# A helical minibinder against Abl-interactor 2a

The starting design is a 63-residue minibinder whose two helices, joined by an acidic loop, lie along a helical stretch of Abl-interactor 2a.

Target sequence: MAELQMLLEEEIPAGRRALLDSYHNLDRVAEYCENNYIQAADKQRALEETKAYTTQSLASVAYLINTLANNVLQMLDIQASQLRLECYFCKLA

Starting design: MSKEEFIEAVIKAAARYIVSRFKRRIKSDGDDDDDDEEEEELEKLEKDIVDDAIKILEELEKQ

A model of the two together, with the target as the first chain:
């Protein structure tokens, strides 16, 4: 009960907000990398920086999706268990 | 579709978006006459970003 309430009221909403924020962060990182490359004297180094920053940002997005998906799956598992209990008690009569 | 397949698809789509806007920005900044070498580097960039991001995620999932 407390576990399901925390998932529904806190963890899943927080995960959703974090994922939305990470989407906006991707645009900021992309713009930074573009400007950095255009202004760079060493284009090869700037390209390596673009690779590193973009990779890190995408890995962060993937991590947030994975965390949110795991929380949703846990919520569904708890609800399925509650439903099975209700069905069981209905049949005991 | 598995969770892992979905996440991989999102990584690929996002990488393509970022690299495509990077290419358009560099091209519109005016100096794109004979950049076969640059185009090859940018195609490699997209592949490298996808491969590296998936690898990082796989390492995080082991923990």

Binder helix 1 runs from K3, near target N66 and N70, to F22, which rests among target C33, E34, Y37, L47 and T50. Its R21 and R25 pair with target acids. Helix 2 returns along target L47 to Y63. Every structure and effect on binding described here comes from computation, not experiment.

Each step alters the parent sequence, the best design so far. Substitutions are always in the binder.

## Step 1: L42Y+A53W

L42Y+A53W is predicted to be severely damaging. In helix 2, L42 only grazes target L47, and A53 lies just within reach of target T55, L58 and A59. The variant cannot be placed reliably, perhaps because tryptophan needs too much room.

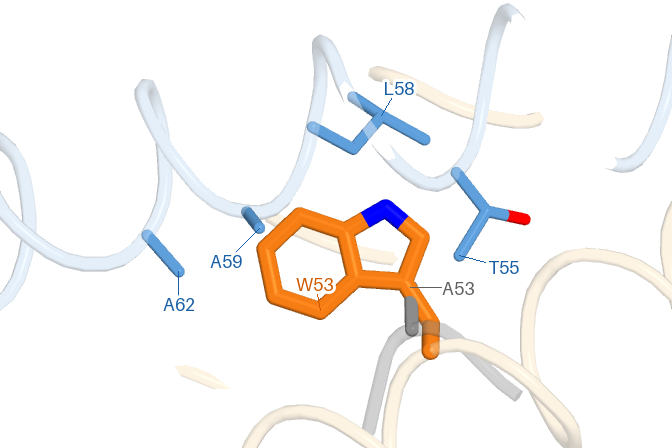
A53W near target T55, L58, A59 and A62, with the old side chain gray, the new one orange and target residues blue. The close-ups each come from a single predicted structure, whose polar contacts are dashed; the text goes by what most predictions agree on, which may be fewer bonds.

## Step 2: F6L+I26Y

F6L+I26Y is a far poorer predicted binder. At opposite ends of helix 1, the parent's F6 meets target I65 and its I26 meets target Y37. No dependable complex emerges, so lost bulk at 6 and added bulk at 26 both remain suspects.

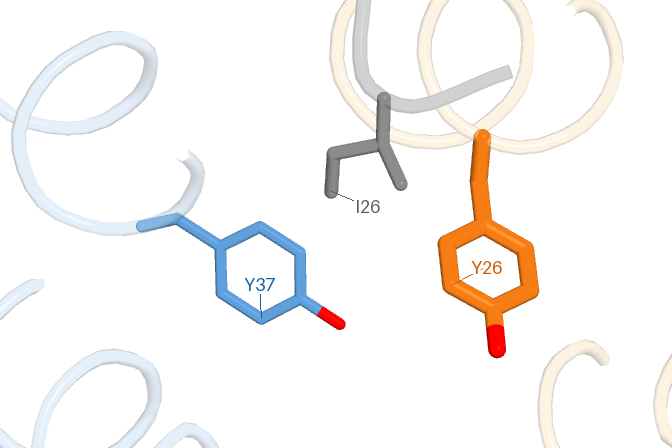
I26Y beside target Y37.

## Step 3: A14G+I26V

Predicted affinity is higher with A14G+I26V, which becomes the parent sequence. V26 keeps the contact with target Y37, while G14, midway along helix 1, stays marginally near target L58 and loses touch with L26. Binder A53 and L57 gain target A59 and Y63, though I7 and I49 give up A62 and T54. Smaller side chains may let the helices settle differently.

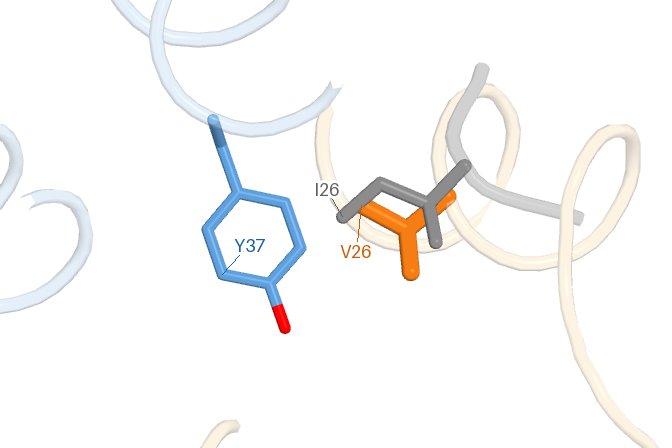
I26V beside target Y37.

## Step 4: E41A+L45F

The calculation strongly disfavors E41A+L45F. Alanine loses the contact E41 makes with target L47. F45 spreads from target K51 onto L47 and T50, but binder D48 stops lying against K51. The ring may disturb its neighbors more than it helps.

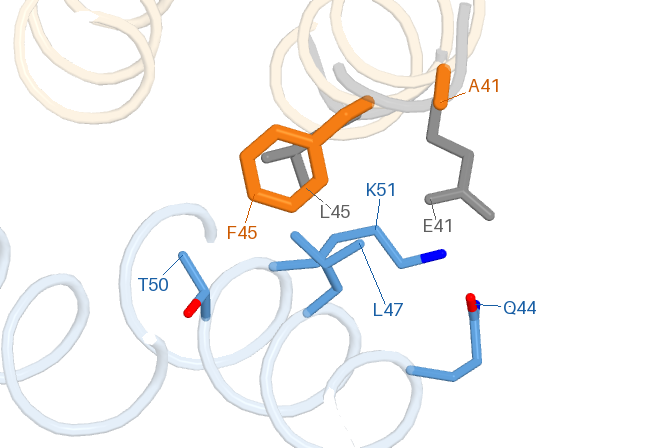
L45F and E41A among target Q44, L47, T50 and K51.

## Step 5: R25M+L45D

R25M+L45D is predicted to be highly deleterious, and its placement is uncertain. Methionine cannot reproduce R25's salt bridge to target E34 or its hydrogen bond to N35. Aspartate could in principle attract target K51, but lacks the nonpolar surface L45 lays against it.

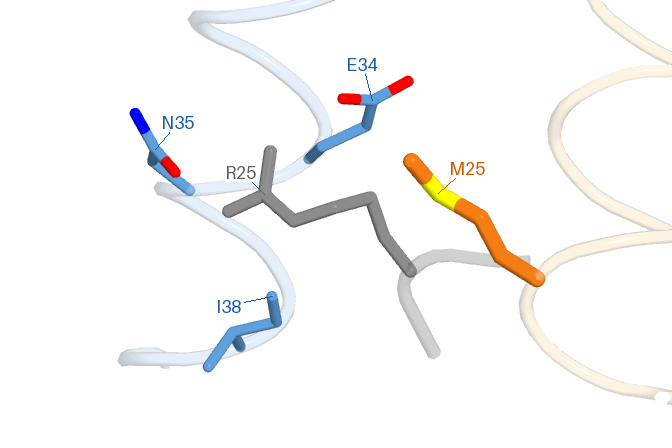
R25M, superposed on the parent's pose, near target E34, N35 and I38.

## Step 6: R21L+L57V

With R21L+L57V, predicted affinity is much lower. L21 forfeits the salt bridges to target D27 and E34 and only skims A30 and E34. V57 meets target A59 instead of A62 and Y63. Leaving the acids without this partner is a plausible cause, though the shorter residue at 57 may contribute.

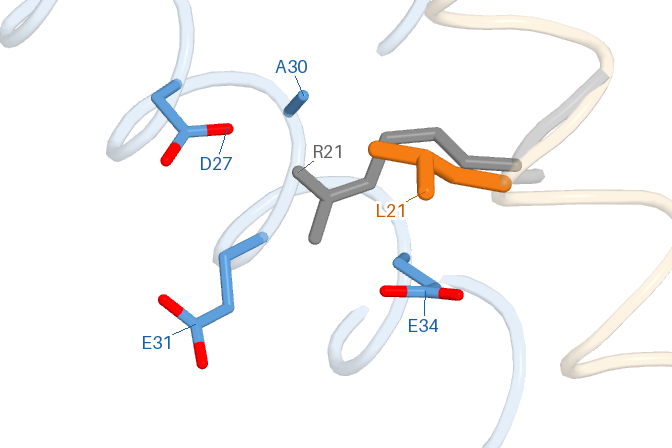
R21L near target D27, A30, E31 and E34.

## Step 7: I7F+L57F

I7F+L57F is predicted to be tolerated without clear gain, so the parent sequence stays. F7 adds target A62 to I65 and N66, and F57 adds N66 to A62 and Y63. Binder K3 loses its hydrogen bond to target N70. This patch apparently has room for rings but no need of them.

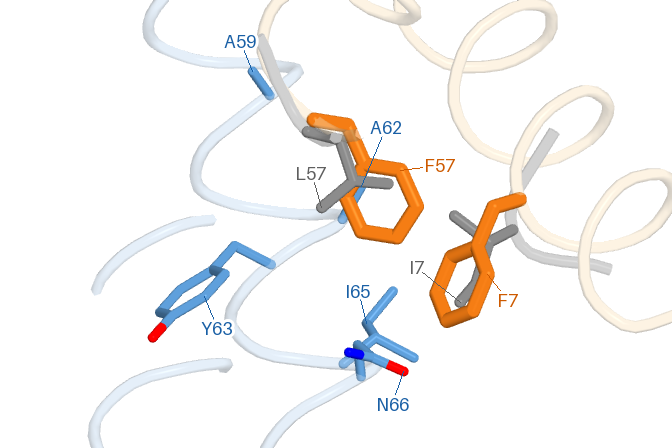
L57F and I7F around target A62, Y63, I65 and N66.

## Step 8: Y17K+L45Y

Y17K+L45Y is heavily disfavored by the calculation, which finds no trustworthy arrangement. The parent's Y17 hydrogen-bonds to target D27, and L45 leans on target K51. Lysine suits an aspartate in charge, but it may miss the tyrosine's geometry, or the ring at 45 may fit badly.

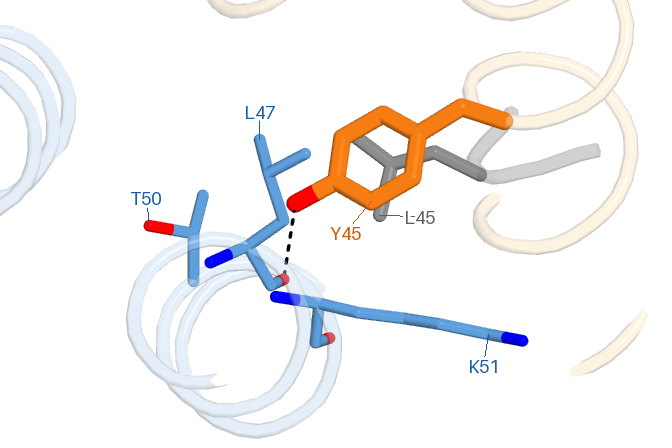
L45Y near target L47, T50 and K51.

## Step 9: R21Q+E61Y

Predicted affinity falls steeply with R21Q+E61Y, and the binding mode is unresolved. Glutamine cannot form R21's salt bridges to target D27 and E34, while tyrosine replaces a glutamate hydrogen-bonded to target N66. Together with step 6, this suggests that charge matters at 21.

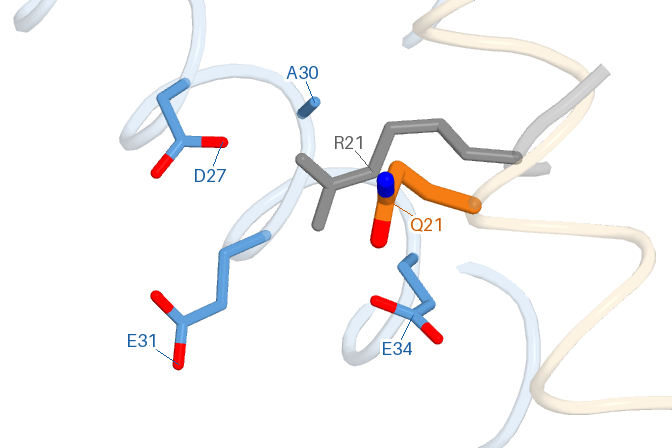
R21Q facing target D27, A30, E31 and E34.

## Step 10: K3R+R25H

K3R+R25H is predicted to be neutral and is not kept. R3 preserves the hydrogen bonds to target N66 and N70. H25 still touches target E34 and I38, trading the E34 salt bridge for a hydrogen bond and losing N35. A polar partner for E34 may be enough here.

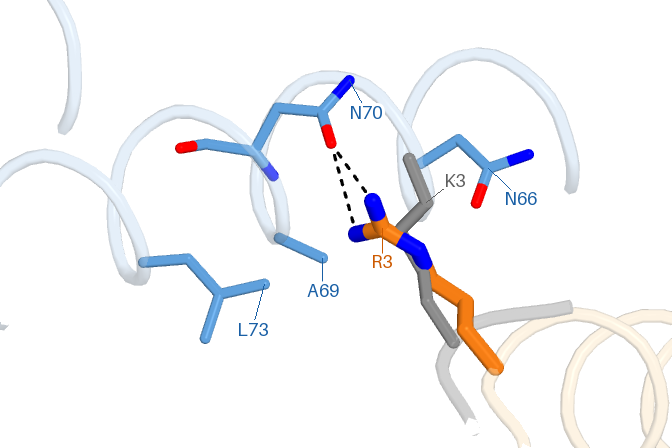
K3R beside target N66, A69, N70 and L73.

## Step 11: K12E+L42F

K12E+L42F is predicted to be advantageous and becomes the parent sequence. F42 settles against target L47, which leucine only brushed, plausibly burying more nonpolar surface. Position 12 has no lasting target contact as either residue, though its charge reversal could act indirectly.

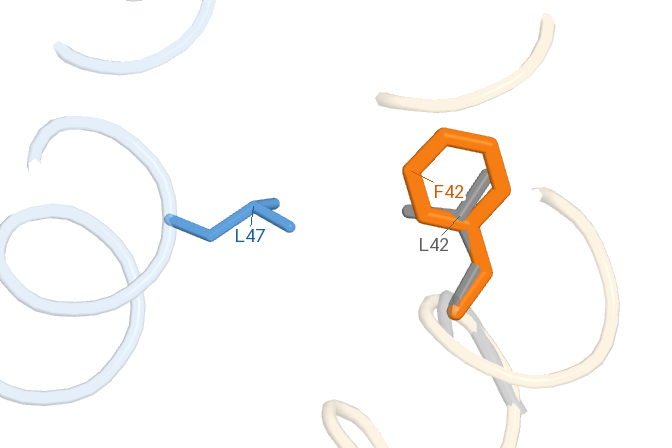
L42F beside target L47.

## Step 12: L45Y+L57F

L45Y+L57F is a poorer predicted binder. Y45 retains target K51, adds L47 and hydrogen-bonds to T54, while F57 again reaches N66. However, binder F22 loses target T50, and binder D48 comes close to the like-charged target E48. Since F57 was tolerated in step 7, Y45 is the likelier cause.

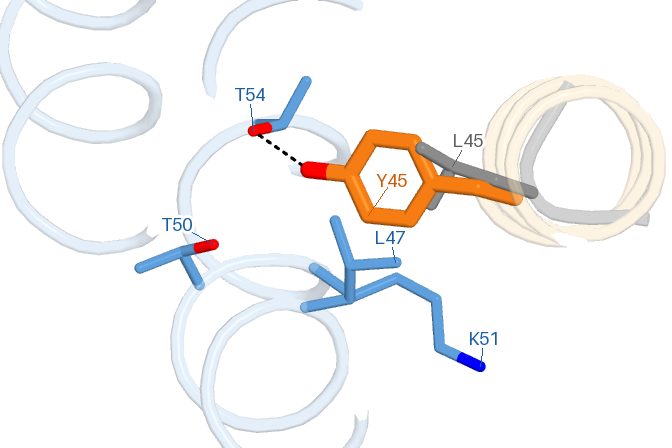
L45Y among target L47, T50, K51 and T54.

## Step 13: A53Q+E61S

A53Q+E61S is predicted to be very damaging. Q53 exchanges alanine's contact with target A59 for L58 and a hydrogen bond to the T55 backbone. S61 loses target N66. Binder D52 also leaves target T55, and L57 leaves A62 and Y63, suggesting that glutamine pushes helix 2 out of position.

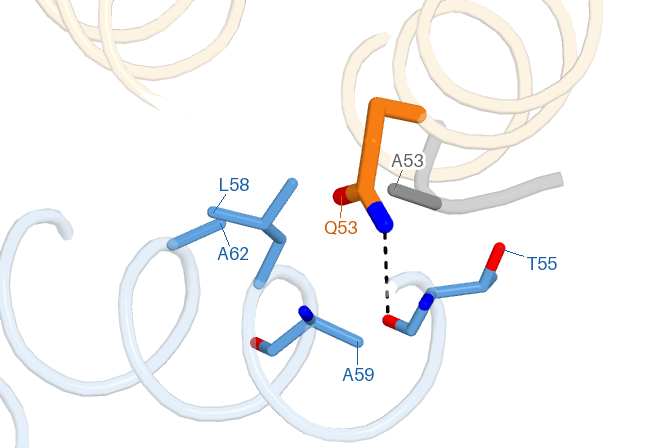
A53Q near target T55, L58, A59 and A62.

## Step 14: K3L+E61K

The calculation favors K3L+E61K, making it the parent sequence. L3 rests against target A69 in place of lysine's hydrogen bonds to N66 and N70. K61 likewise gives up N66 and lies along target Y63. Nonpolar contact may be worth more here than hydrogen bonds that compete with water, although neither substitution is tested alone.

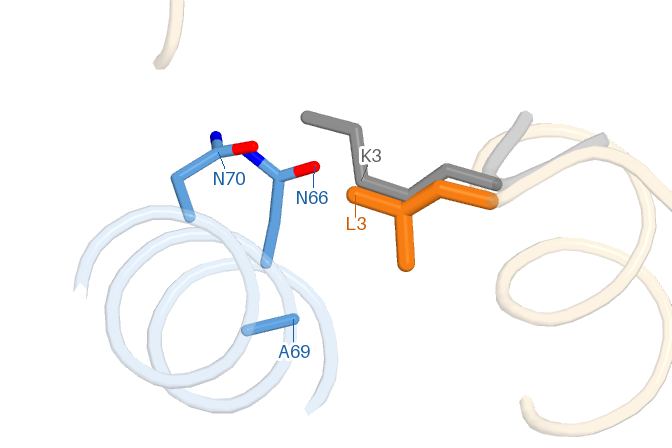
K3L near target N66, A69 and N70.

## Step 15: I7H+E41K

Predicted affinity is lower for I7H+E41K. The more polar H7 keeps target N66 but loses the hydrophobic I65. K41, like A41 earlier, fails to hold target L47, and binder K61 slips off target Y63. Any of these losses could contribute.

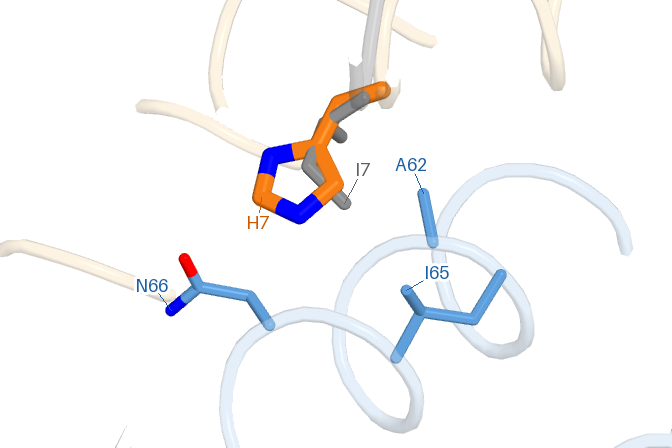
I7H near target A62, I65 and N66.

## Step 16: A53Q+I56Q

A53Q+I56Q is predicted to be strongly deleterious. Binder I56 lies against target Q56 and A59, whereas its replacement makes only glancing contact with T55 and A59. Q53 again bonds to the target T55 backbone, and binder D52 and L57 lose the same partners as in step 13. The repetition implicates crowding at 53.

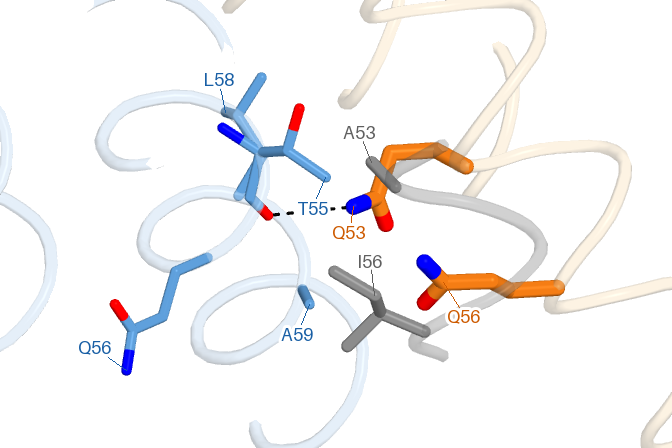
A53Q and I56Q near target T55, Q56, L58 and A59.

## The resulting design

The best design is that of step 14, carrying K3L+K12E+A14G+I26V+L42F+E61K. It is a far better predicted binder than the start, with a confidently modelled interface, although F42's contact with target L47 is no longer evident.

Final sequence: MSLEEFIEAVIEAGARYIVSRFKRRVKSDGDDDDDDEEEEEFEKLEKDIVDDAIKILEELKKQ

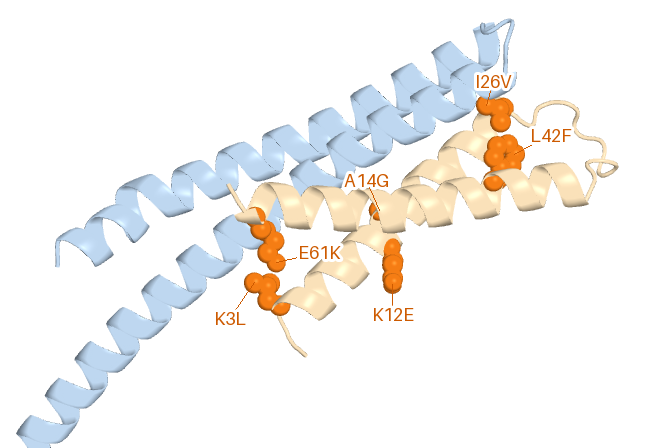
The final complex, with the target pale blue, the binder pale orange and side chains that differ from the start as orange spheres.

## What the target wants

Because substitutions come in pairs, preferences at single positions are inferences. At the acidic patch of target D27 and E34, the predictions favor binder R21, supported by Y17 and a polar donor, arginine or histidine, at 25. Nearby, binder I18 and F22 cover target L26, Y37, L47 and T54, with valine sufficient at 26.

Around target L58 to A69, they favor hydrophobic residues at binder positions 3, 7, 11, 56, 57 and 60, with K61 along Y63 and small residues at 14 and 53. Near target L47 and K51, they favor E41, F42 and L45, with D48 supplying a salt bridge.

The changes to avoid are removing the charge at 21, enlarging 53, placing a ring or an acid at 45, and replacing E41 or making 7 or 56 polar. Extra contacts at one residue are not predicted to pay off when its neighbors lose theirs.